User: The target is a non-specific lipid-transfer protein from Lamiales: MMFCLVITAPPPHAEAAITCARVLSGLSPCLVYLQRGGPVPPSCCDGVRSLNNDAPTTPDVQAACRCIKSLVPSAGANPTFVNSLAGICHVNIPYKYSPSLDCSK
The starting binder is a nanobody: QVQLVESGGGLVQSGDSLRLSCTASGRISSAILAGWYRQAPGKRRELVADIMRGVGEDYADSVKGRFTISRDNTKDTVYLQMNSLKPEDTAVYYCNAILAGTLGEYWGKGTQVTVSS

Computed backbone of the complex, before any changes:
Amino acid sequence: MMFCLVITAPPPHAEAAITCARVLSGLSPCLVYLQRGGPVPPSCCDGVRSLNNDAPTTPDVQAACRCIKSLVPSAGANPTFVNSLAGICHVNIPYKYSPSLDCSK
Amino acid sequence: QVQLVESGGGLVQSGDSLRLSCTASGRISSAILAGWYRQAPGKRRELVADIMRGVGEDYADSVKGRFTISRDNTKDTVYLQMNSLKPEDTAVYYCNAILAGTLGEYWGKGTQVTVSS
């Protein structure tokens, strides 16, 4: 019952709109906190909120997840600080990072 | 500091191939993300392709199947192989890199690619 919707399917949801460049740019203000802990700058929380708003669909979240999974070890980010960030910035993010996280969910 | 230098641009005919190179003066191997953007006259700069450590390659829909991005960390170089070129591919192509430790973003000065019909 979806043949008409398939013909006119919205292009943004056929592939993720979020890119790793966008993820890295949005989280750049958070870098010191993610590495060492301490105070979270307002620009970091603005970036987290903006990125969350730009990833409204499941494919967007999955794409962002894959980028974050590479970012954590590459940038020397602490997983504990990664997981604390959503609460500190008061952003509802429905999953937690771990090195074994399956981004297909 | 990292400087990115593009090479390999030029004038070619429709259907031709061209390979762009982006060589870093620092270690590109420390980049978490490296890639290519392009800007045609009167248009916004758009992502062509990038490659991220641990994630892999991503391509704009308009170039999938024709362009291939790769990196050679031993030469601190990122390549863009452009096959089956079309006049619509005419643009200035910019190399971009984001470093892992700092998330610092760097851009090259751009190289012109012109595809005549």
């Amino acid at each position: 019952m979806m043949f008409c919707l398939v013909i006119t399917a919205p292009p943004p949801h056929a592939e993720a709109a979020i890119t790793c460049a966008r993820v890295l740019s949005g989280l750049s203000p958070c870098l010191v906190y993610l590495q060492r802990g301490g105070p979270v700058p307002p620009s970091c929380c603005d970036g987290v909120r903006s990125l969350n708003n730009d990833a409204p669909t499941t494919p967007d979240v999955q794409a962002a997840c894959r980028c974050i999974k590479s970012l954590v070890p590459s940038a020397g980010a602490n997983p504990t600080f990664v997981n604390s960030l959503a609460g500190i910035c008061h952003v509802n993010i429905p999953y937690k990072y771990s090195p074994s996280l399956d981004c297909s969910k | 500091q990292v400087q990115l230098v593009e090479s390999g641009g030029g004038l070619v005919q429709s259907g031709d191939s061209l390979r762009l190179s982006c060589t870093a003066s620092g270690r590109i191997s420390s980049a978490i993300l490296a890639g290519w953007y392009r800007q045609a006259p009167g248009k916004r700069r758009e992502l062509v392709a990038d490659i991220m450590r641990g994630v892999g390659e991503d391509y704009a829909d308009s170039v999938k199947g024709r362009f291939t991005i790769s990196r050679d960390n031993t030469k601190d170089t990122v390549y863009l192989q452009m096959n089956s070129l079309k006049p619509e591919d005419t643009a200035v192509y910019y190399c971009n890199a984001i470093l892992a430790g700092t998330l610092g973003e760097y851009w090259g000065k751009g190289t012109q690619v012109t595809v005549s019909s």
Where do they meet?

Advisor: Mostly on the target's helices. Numbering sequentially along each chain, binder Leu33 (CDR1), Met52 (CDR2) and Ile98 (CDR3) gather around target Leu24, while binder Ile32 and Leu103 share target Leu71. Structures and outcomes here are computed rather than measured, reflecting how a structure prediction model rates each variant's interface.

User: What happens with lysine in place of the binder's Arg53 and isoleucine in place of Val55?

Advisor: The pair is predicted to be harmless, without gain, so the starting design remains the current lead. The binder shifts: position 53's backbone hydrogen bond moves from target Ser70 to Ser74, and position 55 leaves target Cys20 for Arg66. Gains and losses may cancel.

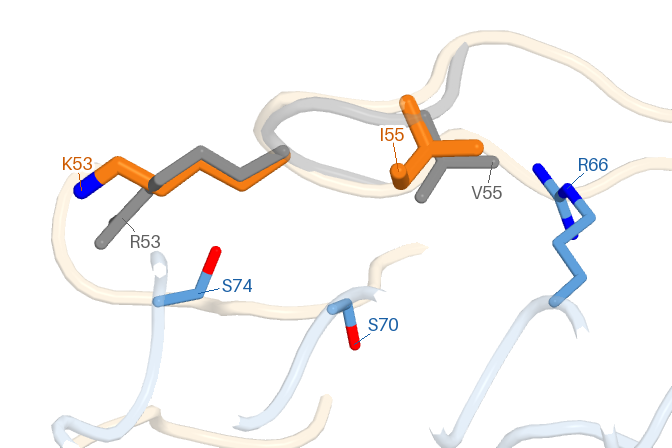
Lys53 and Ile55 (orange) with target Arg66, Ser70 and Ser74 (blue), and the old side chains overlaid (gray). Throughout, dashed lines are the polar contacts of just the one model drawn; the text goes by what most predictions agree on, which may be fewer bonds.

User: And phenylalanine in place of Ile32, with isoleucine in place of Val55?

Advisor: The modelled interaction gets weaker. Ile32 rests against target Leu71 and Ser74, where a ring may fit poorly, but the variant has no reliable pose to check.

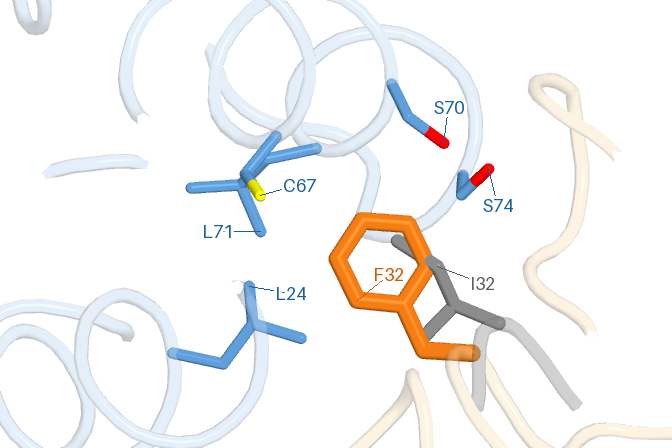
Phenylalanine at 32, with target Leu24, Leu71 and Ser74.

User: Tyrosine in place of Ile32 and glutamine in place of Gly101?

Advisor: These are predicted to be very harmful. The new contacts are uncertain, but added bulk could crowd position 32 or disturb the backbone hydrogen bond from 101 to target Gln35.

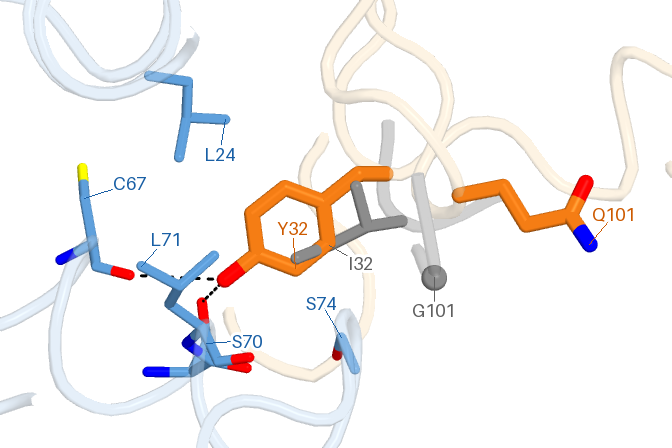
Tyr32 and Gln101, with target Leu24, Leu71 and Ser74.

User: What about threonine in place of Ile32 and glutamate in place of Arg53?

Advisor: The prediction is a weaker interaction, with no dependable pose. Threonine may be too polar for target Leu71, though the charge reversal near target Ser70 could also matter.

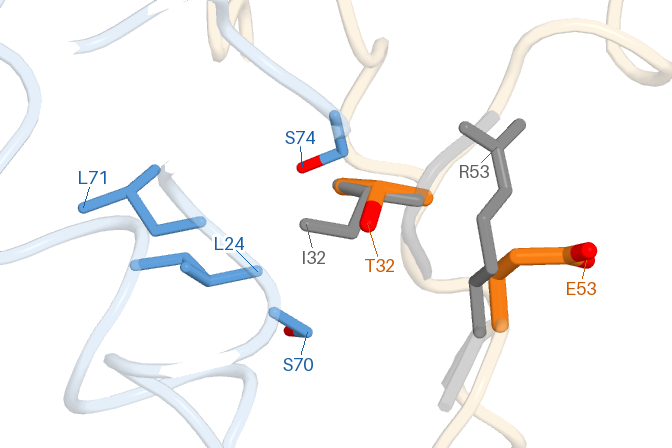
Thr32 and Glu53, with target Ser70, Leu71 and Ser74.

User: Phenylalanine in place of Leu33 and leucine in place of Ala100?

Advisor: This design is predicted to be harmful. Leu33 lies against target Cys20, Ala21 and Leu24, and Ala100 against target Ser74. The larger replacements, whose placement is unclear, may lack room.

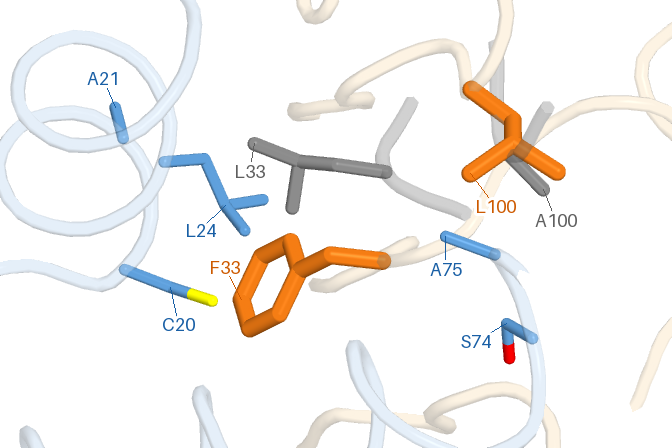
Phe33 and Leu100, with target Cys20, Ala21, Leu24 and Ser74.

User: Threonine in place of Ala34 and serine in place of Gly101?

Advisor: The modelled interaction gets stronger, making this the current lead. Position 34 still has no steady target contact, and Ser101 keeps the backbone bond to target Gln35. Binder Arg53 gains a hydrogen bond to target Ser74, suggesting an indirect effect of either mutation or both.

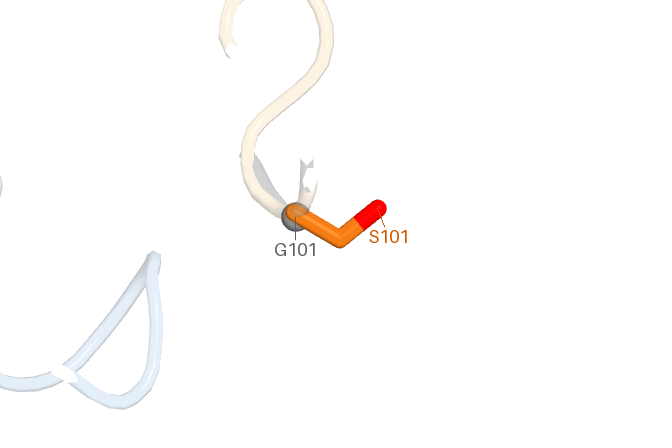
Serine at 101, with no target residue near enough to draw.

User: From there, tyrosine in place of Leu33 and threonine in place of Leu103?

Advisor: A much weaker interaction is predicted, with no trustworthy pose. Leu103 covers target Ser28, Leu31 and Leu71, so threonine probably sacrifices hydrophobic contact, while tyrosine may crowd target Ala21 and Leu24.

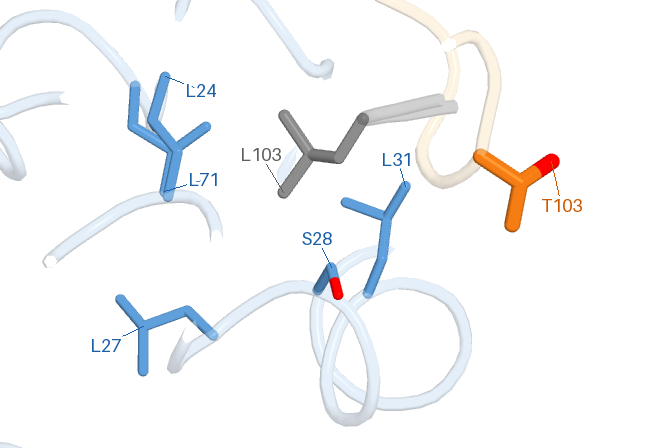
Threonine at 103, overlaid on the earlier pose with target Ser28, Leu31 and Leu71.

User: Phenylalanine in place of Leu33 and threonine in place of Arg53?

Advisor: Together they are predicted to be very harmful. The pose is unresolved, but the ring may again fit badly, and threonine may not reach target Ser74 as arginine does.

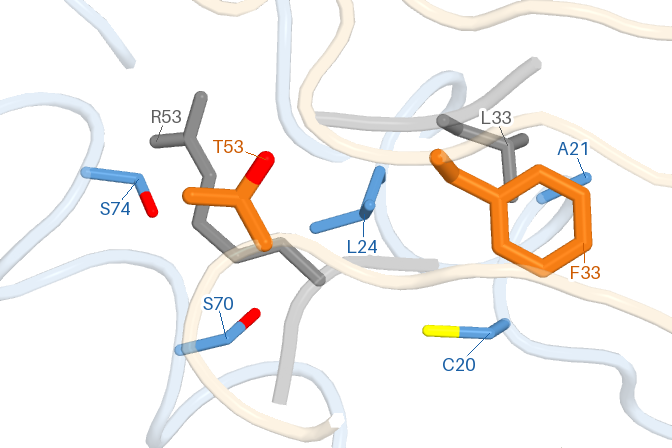
Phe33 and Thr53, with target Ala21, Leu24, Ser70 and Ser74.

User: How about tryptophan in place of Ile32 and methionine in place of Leu103?

Advisor: The modelled interaction weakens sharply, leaving no clear pose. Both original residues touch target Leu71 and both replacements are hydrophobic, so shape seems to matter too.

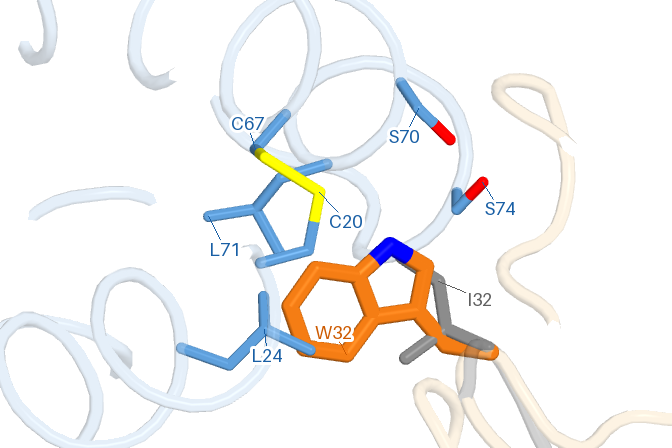
Tryptophan at 32, overlaid on the earlier pose with target Leu71 and Ser74.

User: Isoleucine in place of Met52, serine in place of Gly54 and tryptophan in place of Thr102?

Advisor: The trio is predicted to be very harmful. Met52 reaches target Cys20, Leu24 and Cys67, while Gly54 and Thr102 only graze target Ser70 and Leu31, respectively. Branching, lost flexibility or bulk could be responsible, and no reliable pose distinguishes them.

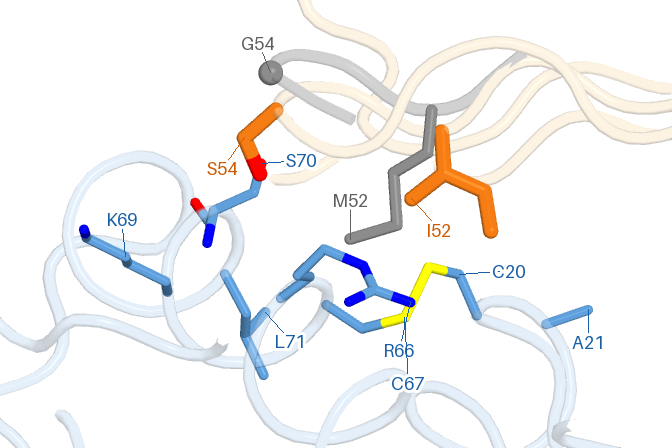
Ile52 and Ser54, overlaid on the earlier pose with target Cys20, Cys67 and Ser70.

User: Valine in place of Leu33, leucine in place of Asp58 and tyrosine in place of Leu103?

Advisor: The interaction is modelled as far weaker, its geometry uncertain. Asp58 only brushes target Thr19, so reshaping the two well-packed leucines seems the likelier cause.

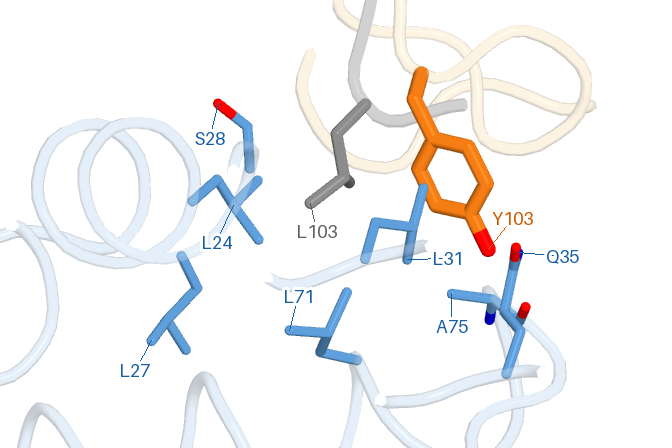
Tyrosine at 103, overlaid on the earlier pose with target Ser28, Leu31 and Leu71.

User: Phenylalanine in place of Leu33, glycine in place of Asp58 and tyrosine in place of Thr102?

Advisor: This is predicted to do substantial harm, and the binder cannot be placed reliably. Losing leucine's fit against target Ala21 and Leu24 is a plausible reason, though position 33 does not change alone.

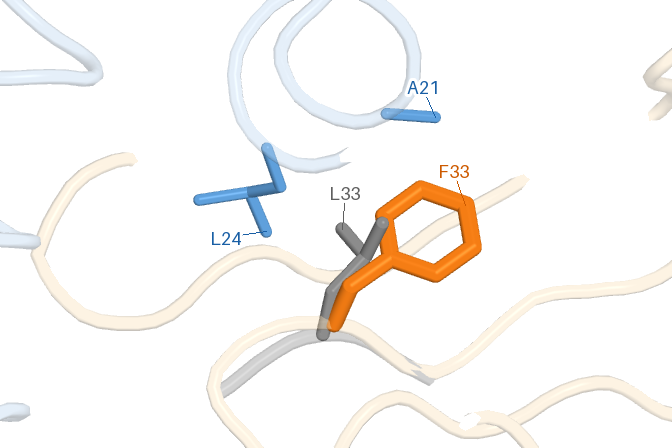
Phenylalanine at 33, overlaid on the earlier pose with target Ala21 and Leu24.

User: Just asparagine in place of Thr102?

Advisor: It is predicted to be harmless, and the current lead stays. Either residue merely skims target Leu31. Binder Ser101 loses its backbone bond to target Gln35, which suggests that bond is dispensable.

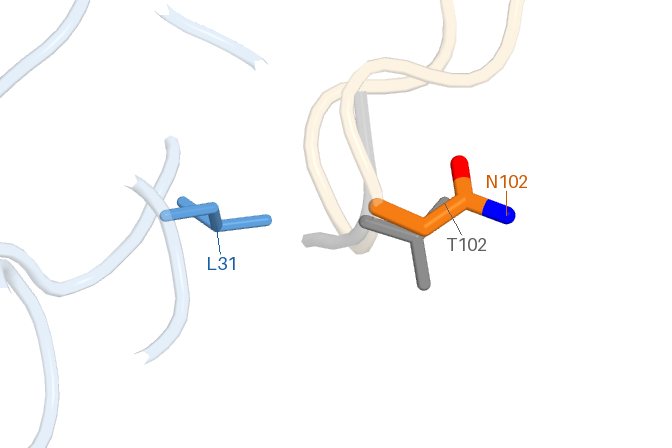
Asparagine at 102, with target Leu31.

User: Leucine in place of Met52, proline in place of Glu57 and glutamate in place of Leu99?

Advisor: The modelled interaction is about the same, so none is kept. The binder repositions, with residue 52 trading target Cys20, Leu24 and Cys67 for Arg66 and Ser70, apparently an even exchange. Positions 57 and 99 have no steady contact before or after.

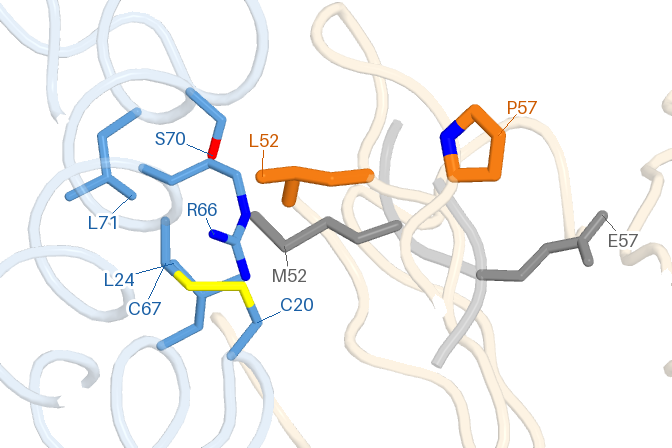
Leu52 and Pro57, with target Cys20, Leu24, Arg66 and Ser70.

User: What does proline in place of Ile32 do?

Advisor: On its own, it is predicted to be very harmful. No convincing pose emerges. Proline restricts the backbone and lacks an amide hydrogen, so it may distort CDR1 as well as lose the packing against target Leu71 and Ser74.

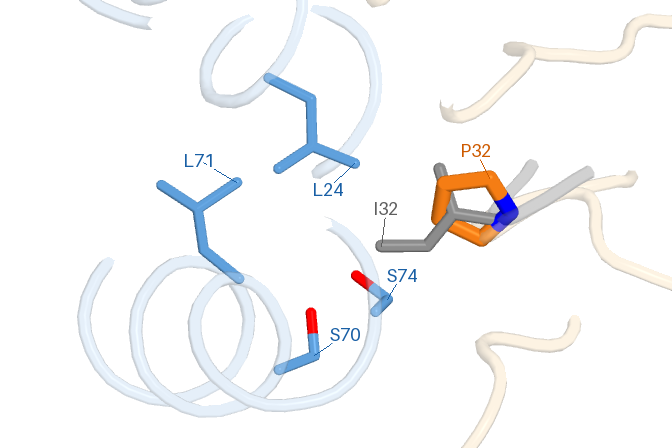
Proline at 32, with target Leu24, Leu71 and Ser74.

User: Lysine in place of Arg53, alone?

Advisor: The predicted effect is neutral, so arginine stays. Lysine loses the hydrogen bond to target Ser74 but keeps the positive charge and the backbone bond to target Ser70. The lost bond therefore seems to contribute little.

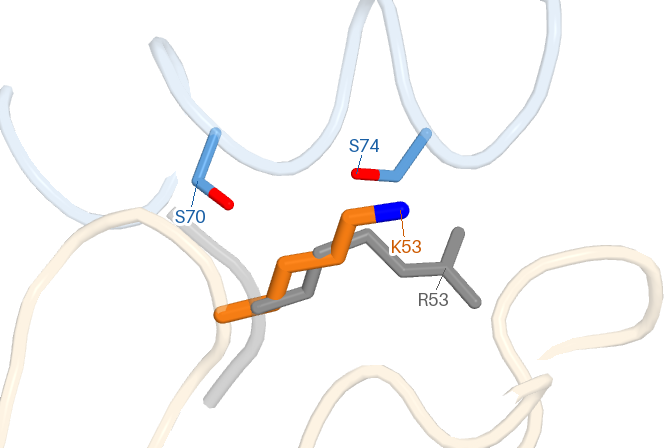
Lysine at 53, with target Ser70 and Ser74.

User: Arginine in place of Ser30, leucine in place of Met52 and isoleucine in place of Val55?

Advisor: The combination is predicted to be helpful and becomes the current lead. The pose shifts, taking Leu52 to target Arg66 and Ser70, while position 55 goes from target Cys20 and Arg66 to Arg66, Lys69 and Ser70. Long arginine and lysine stems offer nonpolar surface that may suit these side chains. Binder Ile32 adds contacts with target Leu24 and Ser70, and binder Tyr37 hydrogen-bonds to target Thr19. Position 30 still lacks a steady contact. Leu52 and Ile55 each appear in a neutral design too, so no single mutation earns the credit.

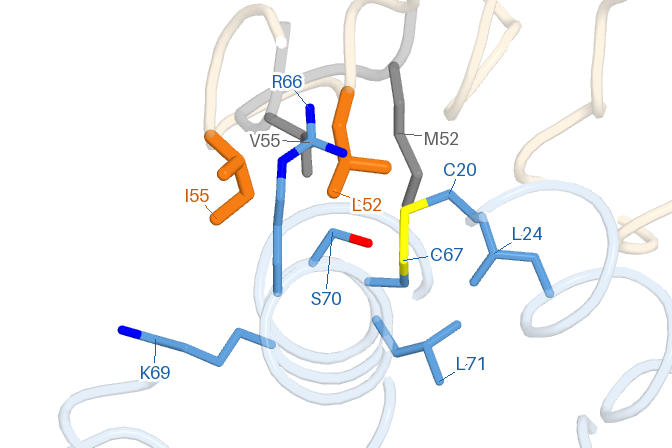
Leu52 and Ile55, with target Arg66, Lys69 and Ser70.

User: Valine in place of Ile32 and phenylalanine in place of Leu52?

Advisor: The modelled interaction gets much weaker, and the pose becomes doubtful. Valine may underfill the space among target Leu24, Ser70, Leu71 and Ser74, or phenylalanine may crowd target Arg66 and Ser70.

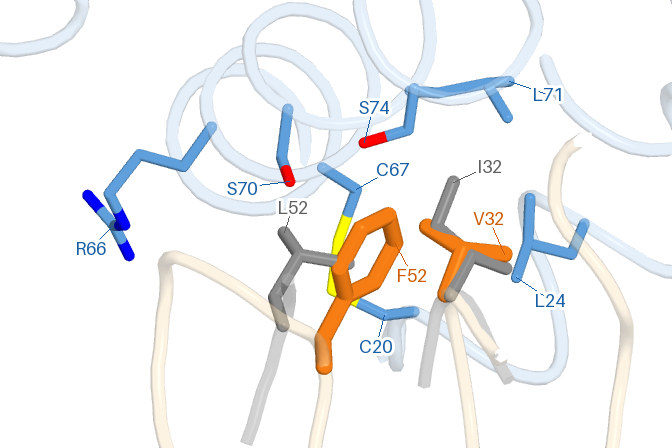
Val32 and Phe52, with target Leu24, Arg66, Ser70 and Ser74.

User: And phenylalanine in place of Ala31?

Advisor: A stronger interaction is predicted, and this becomes the current lead. Neither residue touches the target steadily, and binder Glu105 loses contact with target Ser25, so the contacts do not explain the gain.

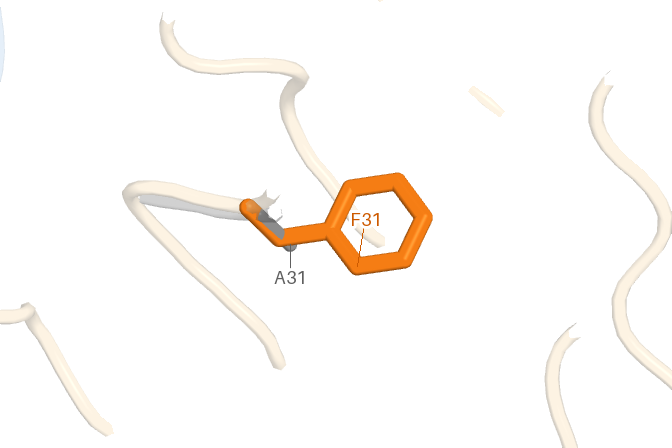
Phenylalanine at 31, with no target residue near enough to draw.

User: Which design comes out best?

Advisor: That one, with a far stronger predicted interaction than the start. It carries Arg30, Phe31, Thr34, Leu52, Ile55 and Ser101: QVQLVESGGGLVQSGDSLRLSCTASGRISRFILTGWYRQAPGKRRELVADILRGIGEDYADSVKGRFTISRDNTKDTVYLQMNSLKPEDTAVYYCNAILASTLGEYWGKGTQVTVSS

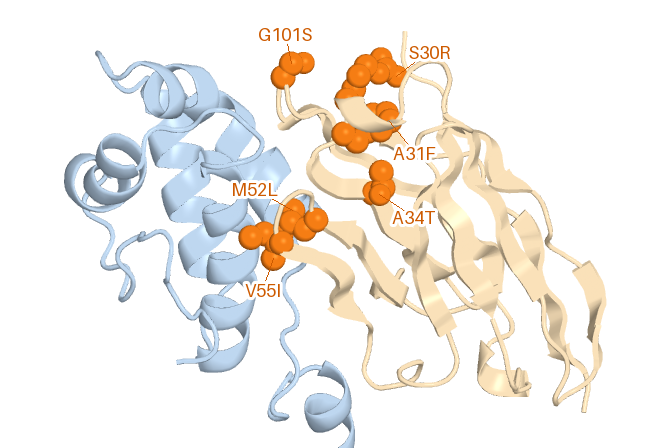
The whole final complex, with the target pale blue, the binder pale orange and mutated side chains as orange spheres.

User: What does this target want from a binder?

Advisor: The predictions favor medium-sized aliphatic side chains around target Leu24. Binder Ile32, Leu33, Ile98 and Leu103 all meet it, with Leu103 extending to target Leu27, Leu31 and Leu71. They also favor binder Leu52 and Ile55, introduced alongside Arg30, against target Arg66 and Ser70. Polar contacts complete the modelled interface, including an untested salt bridge from binder Asp50 to target Arg66 and a hydrogen bond from binder Tyr37 to target Thr19.

In the binder, phenylalanine is favored at 31, while lysine at 53 and asparagine at 102 appear tolerated. The predictions argue against proline at 32 and, less certainly because those mutations come in combinations, against aromatic rings at 32, 33, 52 and 103 or smaller side chains at 32, 33 and 103.